Reshaping a nanobody against an archaeal low-complexity protein

The surface this nanobody covers is a patch of loops on a low-complexity protein from the uncultured archaeon A07HR60. It is mostly polar, with asparagines, several acidic side chains and an arginine set among small glycine and alanine residues. Every structure and every effect on binding described here is computed, and none has been measured.

The target sequence is: MTQDDLSIPNSDEISPADIHPNANLSEASLRNANLSGADLRGADLQDANLTAADLRESLLTGADLSNADVEDADFTDAHLENADLPADFDTDR

The starting nanobody (VHH), 115 residues long, is: QVQLQESGGGLVQAGGSLRLSCAVSGITFSDASMYWYRQAPGKQRELVAIIRINGKTKYADSAKGRFTISRDNTKNTVYLQMDNLKPEDTAVYYCNALDTYSEYWGQGTQVTVSS

A model of the two together, with the target as the first chain:
């Protein structure tokens, strides 16, 4: 996973270098962000805005997405083992 | 260098309890999220419990209500208290640490629950 593919168009405060395991991204503005393949294991994403973010193939094991806004976000093939998910998250079958 | 040393495993009758410990050296423990995994014979390894760097925990469904993960940053140690043990909890239990750049594994400790 490389940072070169990441983009965070809607934040002045968050750059690709901030995207890593155990990152503190609570309340982060990540709308429309390209986080595909990102390593966010154990990250604090509480209350983050992830609307329309691309999270395909991301590593989210143990991440805390409580109260995050994930509307239209793409979690295809994301690794969500033991993540804390927001209440409106659709359970995958 | 980096060492994760599990202890506390053993043989216990169903309904019993065990407390696993994992002592960690060679990294800044307070910057690592800590995990317990287990692997039963013939099964894939599964995540059991997580304690994050901010102290928040999360449990696999199989562990909820019976297992408690905790950490002591002054002793660089993570614990797994396992209560009301069942034969299906029989497995090798692995301590796992994740910091910003690297993932580290212990050698595992055997837990055997007899009926």
């Amino acid at each position: 996973m490389t940072q070169d593919d990441l983009s965070i168009p809607n934040s002045d405060e968050i750059s690709p270098a901030d995207i890593h395991p155990n990152a503190n991204l609570s309340e982060a503005s990540l709308r429309n962000a390209n986080l595909s393949g990102a390593d966010l294991r154990g990250a604090d994403l509480q209350d983050a805005n992830l609307t329309a973010a691309d999270l395909r193939e991301s590593l989210l094991t143990g991440a805390d997405l409580s109260n995050a806004d994930v509307e239209d976000a793409d979690f295809t093939d994301a690794h969500l083992e033991n993540a804390d998910l927001p209440a409106d998250f659709d359970t995958d079958r | 260098q980096v060492q994760l040393q599990e202890s506390g495993g053993g043989l216990v009758q169903a309904g019993g309890s065990l407390r696993l410990s994992c002592a960690v050296s060679g990294i800044t423990f307070s910057d690592a999220s800590m995990y317990w995994y287990r692997q039963a014979p013939g099964k894939q390894r599964e995540l059991v419990a997580i304690i994050r760097i901010n102290g928040k925990t999360k449990y696999a469904d199989s562990a909820k209500g019976r297992f408690t993960i905790s950490r002591d940053n002054t002793k660089n140690t993570v614990y797994l208290q396992m209560d009301n043990l069942k034969p299906e909890d029989t497995a090798v239990y692995y301590c796992n640490a994740l910091d910003t750049y690297s993932e580290y594994w212990g050698q595992g400790t055997q837990v055997t629950v007899s009926s």

Residues are numbered sequentially along each chain, without an antibody numbering scheme. All substitutions are in the binder, and each variant is compared with its parent sequence, the best design up to that point.

What does S33L do in CDR1, the first of the nanobody's binding loops?

Result: Predicted binding is reduced. In the parent sequence, S33 hydrogen bonds to target N22, and with leucine the binder can no longer be placed reliably on the target. Leucine is larger and has no hydroxyl, so either crowding or the missing bond could be responsible. S33 stays.

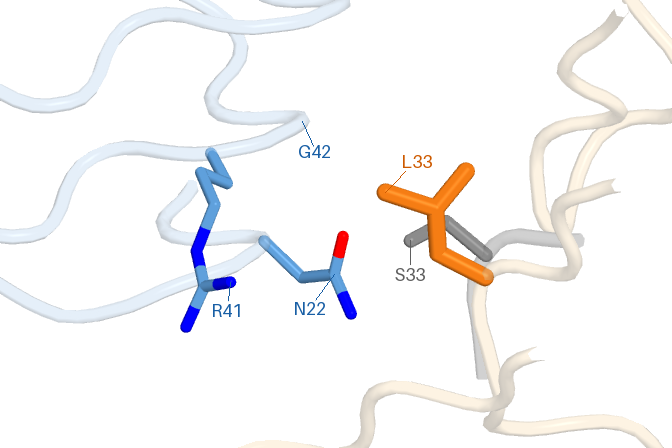
S33L is shown near target N22, R41 and G42, with the old side chain in gray, the new one in orange and target residues in blue. Throughout, dashed lines are the polar contacts of just the one model drawn; only those that persist from model to model count as bonds in the text.

How does D31L, in the same loop, compare?

Result: Predicted binding is essentially unchanged. Aspartate and leucine both only graze target N22, which may be why trading a charge for a hydrophobic group matters so little. The parent sequence keeps D31.

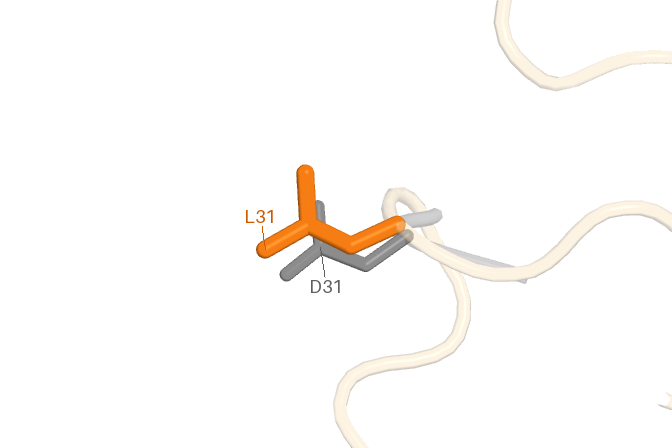
D31L is shown with no target residue close enough to be drawn.

What happens with Y59G in CDR2?

Result: The modelled interaction gets stronger. Position 59 makes only marginal contact with target N82 before and after, but other binder residues adjust. K58 gains a hydrogen bond from its backbone to target N82 and another to the backbone of target A83, while I50 shifts its packing from target N82 to G62. Glycine's flexibility may let this stretch settle differently. Y59G is carried forward.

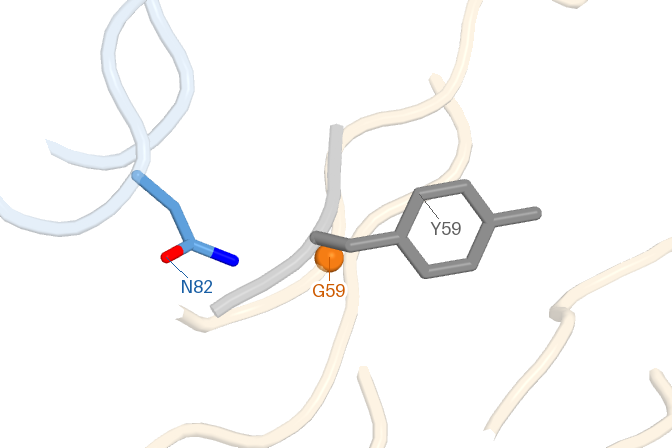
Y59G is shown beside target N82.

What is the effect of K58Y + T100S, spanning CDR2 and CDR3?

Result: The predicted effect is strongly negative. In the parent sequence, K58 hydrogen bonds with target N82 and A83 and forms a salt bridge with target D84, while T100 rests against target H20. The variant has no dependable bound arrangement. It replaces a flexible, charged side chain with a ring and also removes a methyl group from T100, so the cost cannot be assigned to either substitution. Neither is kept.

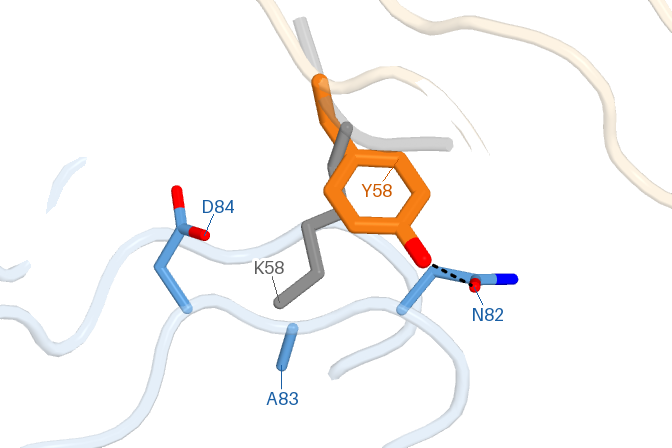
K58Y is shown with target N82, A83 and D84.

What about K58N on its own?

Result: Predicted binding stays about the same. The salt bridge to target D84 disappears, but N58 hydrogen bonds to the backbones of target N82 and A83 and still lies against N82. A neutral amide can apparently stand in for the positive charge. With no clear gain, the parent sequence retains K58.

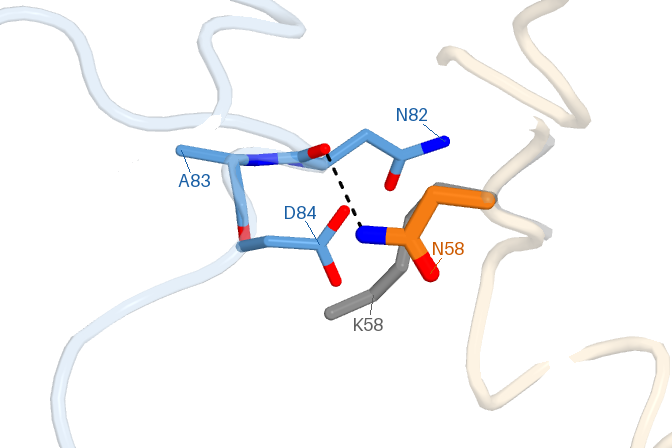
K58N is shown with target N82, A83 and D84.

How does R52K, an exchange of positive side chains in CDR2, fare?

Result: The modelled interaction gets weaker. R52 hydrogen bonds to the backbones of target G62 and A63, lies against D64 and forms a salt bridge with D84. Lysine keeps only the bond to G62. Elsewhere, binder K56 loses its hydrogen bond to target Q46, and binder I50 moves from target G62 back to N82. Arginine's broad guanidinium group can reach several partners at once, which charge alone does not seem to replace. R52 stays.

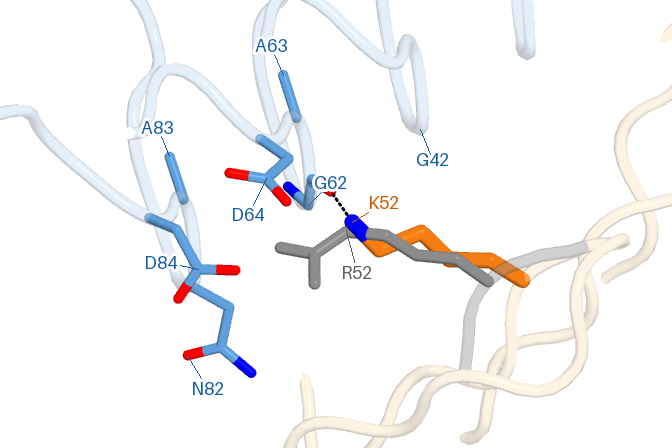
R52K is shown among target residues including G62, A63, D64 and D84.

What does K58L do?

Result: Predicted binding is sharply reduced, and no convincing complex emerges. Leucine offers hydrocarbon, as lysine's stem does, but its side chain can neither pair with target D84 nor form hydrogen bonds around N82 and A83. Since asparagine is tolerated, this site appears to need a well-placed polar group. The substitution is dropped.

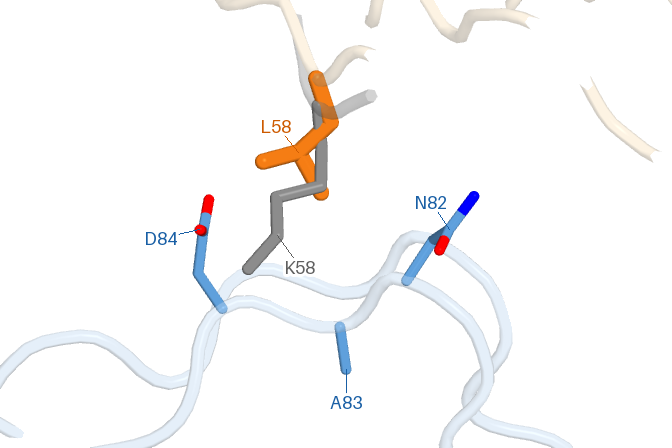
K58L is shown with target N82, A83 and D84.

What follows from L98K in CDR3?

Result: The modelled interaction gets much weaker. L98 sits against target P21 and R41, and its backbone hydrogen bonds to target N22. With lysine, the binder's position becomes uncertain. A likely reason is that a positive charge arrives beside the positive R41, in a spot suited to nonpolar packing. L98 remains in the parent sequence.

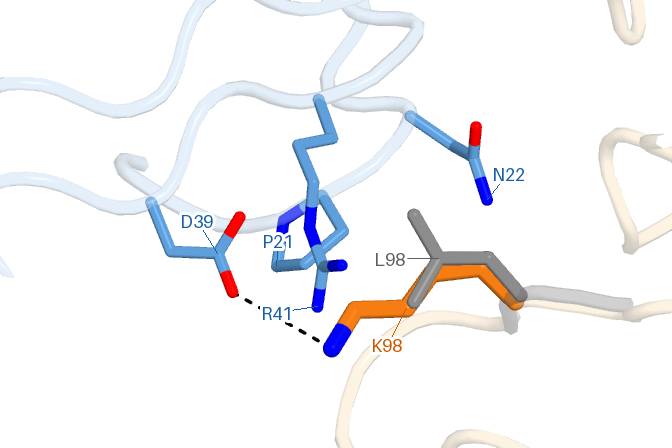
L98K is shown with target P21, N22, D39 and R41.

How does S33Y + I53P, in CDR1 and CDR2, perform?

Result: The predicted effect is large and negative. Both original residues meet target N22, S33 through a hydrogen bond and I53 through packing, and the variant finds no well-defined position on the target. Tyrosine may crowd the site and proline may distort CDR2, but this variant cannot separate the two. Both are discarded.

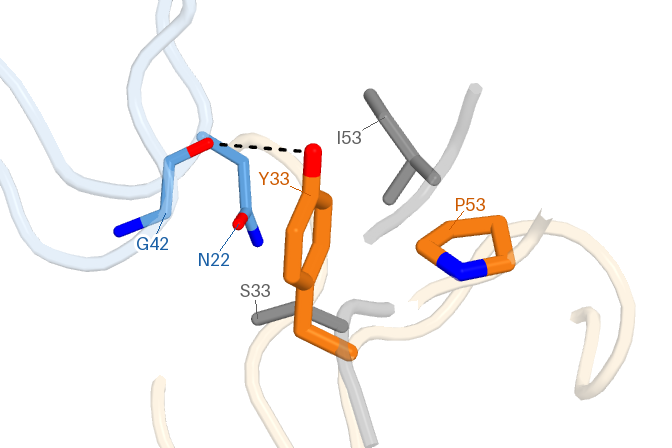
S33Y + I53P is shown near target N22 and G42.

What happens when I50L moves a side-chain branch in CDR2?

Result: Predicted binding is improved. In the parent sequence I50 contacts target G62, whereas L50 reaches both G62 and N82. Leucine is the same size as isoleucine but branches farther from the backbone, which may fit the space between these target loops better. The gain comes even though the backbone of binder K58 loses its hydrogen bond to target N82. I50L joins Y59G in the parent sequence.

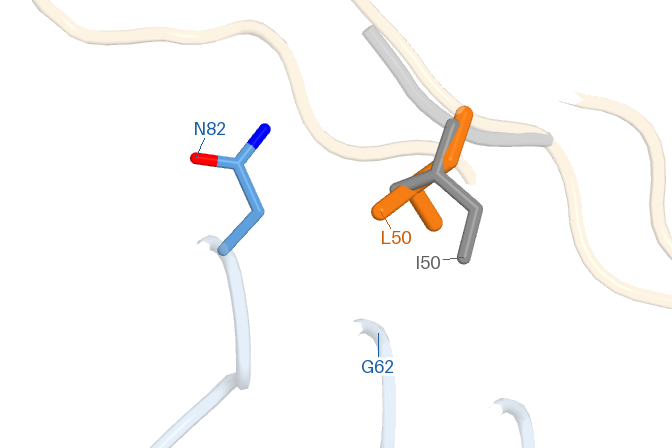
I50L is shown with target G62 and N82.

What is the effect of I53Y?

Result: Predicted binding is greatly reduced. I53 leans against target N22, and with tyrosine there is no trustworthy bound model. The longer, rigid aromatic side chain may not fit where a compact aliphatic one does. I53 stays.

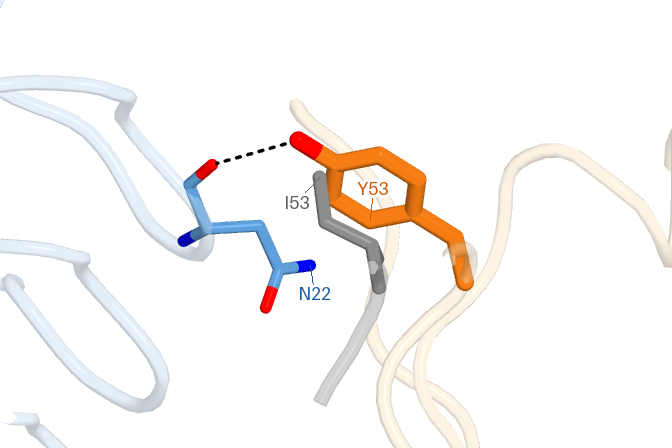
I53Y is shown beside target N22.

How does K56P in CDR2 compare?

Result: The modelled interaction gets far weaker. K56 hydrogen bonds to target Q46 and forms a salt bridge with target D64, while proline makes no consistent contact with the target. Losing the amino group is the likely cause, and proline's constraint on the backbone could add to it. K56 is retained.

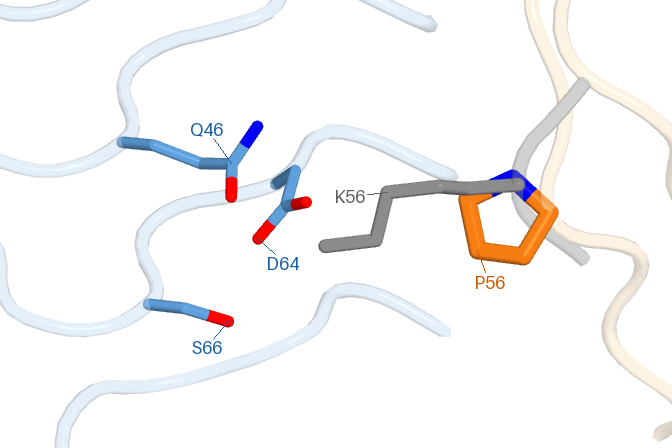
K56P is shown with target Q46, D64 and S66.

What does L98I do in CDR3?

Result: The predicted effect is positive. Isoleucine keeps the packing against target P21 and R41 and the backbone hydrogen bond to target N22, so its own contacts do not explain the gain. Elsewhere, the backbone of binder K58 recovers its hydrogen bond to target N82, perhaps reflecting a subtle change in how the nanobody sits. The parent sequence now carries I50L + Y59G + L98I.

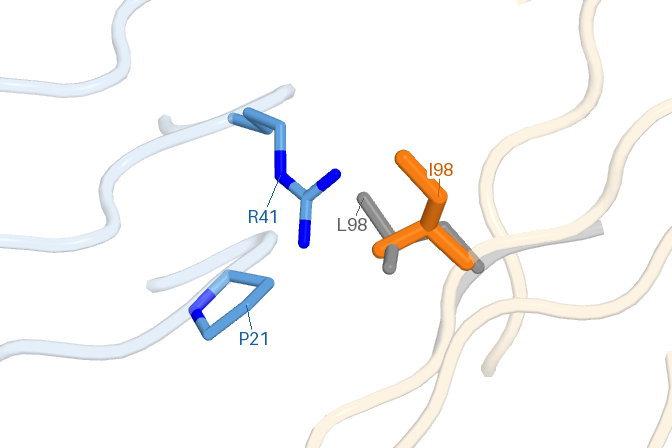
L98I is shown with target P21 and R41.

What about S33H in CDR1?

Result: Predicted binding is reduced by a wide margin. The parent sequence has a hydrogen bond from S33 to target N22, while the variant cannot be positioned with confidence. Histidine can form hydrogen bonds too, so polarity alone seems insufficient. Every variant with a larger residue here does worse, which suggests that space is limited. S33 stays.

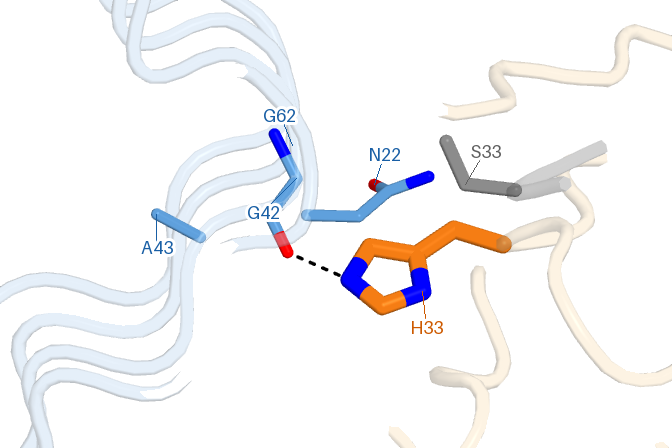
S33H is shown with target N22, G42, A43 and G62.

How does Y35R, also in CDR1, fare?

Result: The predicted effect is strongly negative. Both side chains only brush target R41, G42 and T61. The losses appear elsewhere: binder framework residue L47 gives up its packing and backbone hydrogen bond with target E81, and binder L50 loses contact with target N82. A new positive charge near target R41 may shift the binder, though the local contacts do not establish this. Y35 is kept.

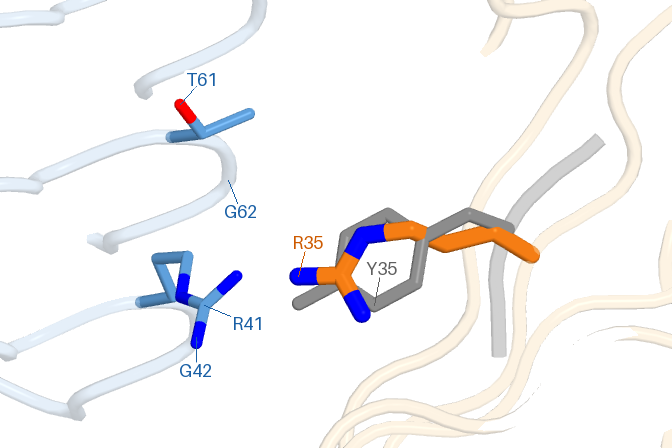
Y35R is shown with target R41, G42, T61 and G62.

What happens with K58N + G59Y in CDR2?

Result: The modelled interaction gets stronger. N58 gives up lysine's salt bridge with target D84 but hydrogen bonds to that residue, and to both the side chain and backbone of target N82. The restored Y59 adds a hydrogen bond from its own backbone to target N82, while binder L47 loses its backbone bond to target E81. Earlier, K58N alone is neutral and removing Y59 is favorable, so the benefit seems to depend on context, whether from the pairing or from I50L and L98I now being present. Both substitutions are kept.

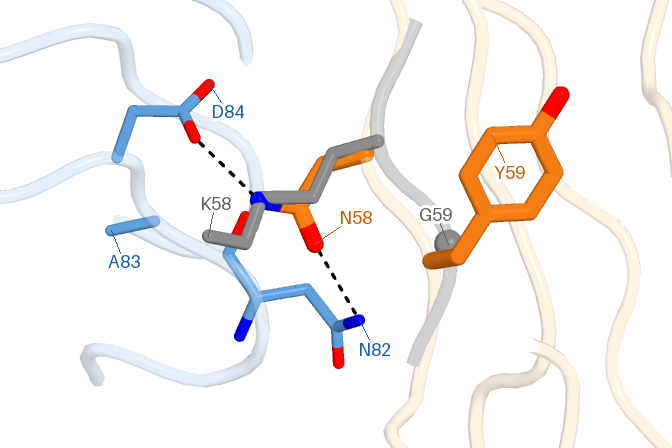
K58N + G59Y is shown with target N82, A83 and D84.

This variant is the best design overall, and its predicted binding is greatly improved over the start. With position 59 back to tyrosine, it differs from the starting nanobody by I50L + K58N + L98I.

Its sequence is: QVQLQESGGGLVQAGGSLRLSCAVSGITFSDASMYWYRQAPGKQRELVALIRINGKTNYADSAKGRFTISRDNTKNTVYLQMDNLKPEDTAVYYCNAIDTYSEYWGQGTQVTVSS

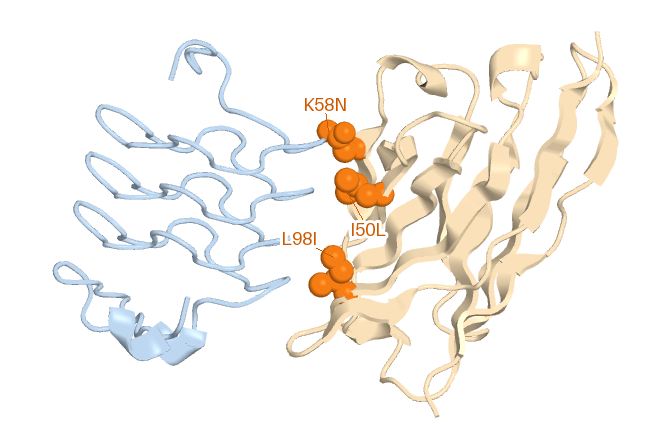
The whole final complex is shown with the target in pale blue, the binder in pale orange and the side chains that differ from the start as orange spheres.

Against this target, the predictions favor a polar network from CDR2. Arginine at binder position 52 links the backbones of target G62 and A63 with D84, and lysine at 56 meets target Q46 and D64. Position 58 suits a polar side chain that can engage the target loop from N82 to D84. Lysine or asparagine serves, and the best design pairs N58 with Y59.

Around that network, the predictions favor compact side chains of a particular shape: leucine at binder position 50 against target G62, isoleucine at 98 against target P21 and R41, and a small serine at 33 together with isoleucine at 53 around target N22. Binder Y35 is worth keeping despite its light contact. Binder L47, T100 and E103 also meet target N82, H20 and R41 respectively, though none is tested alone, while position 31 tolerates leucine.

The changes predicted to be worth avoiding are added bulk at binder positions 33 and 53, leucine at 58, lysine at 52, proline at 56, and new positive charges at 35 or 98, close to target R41.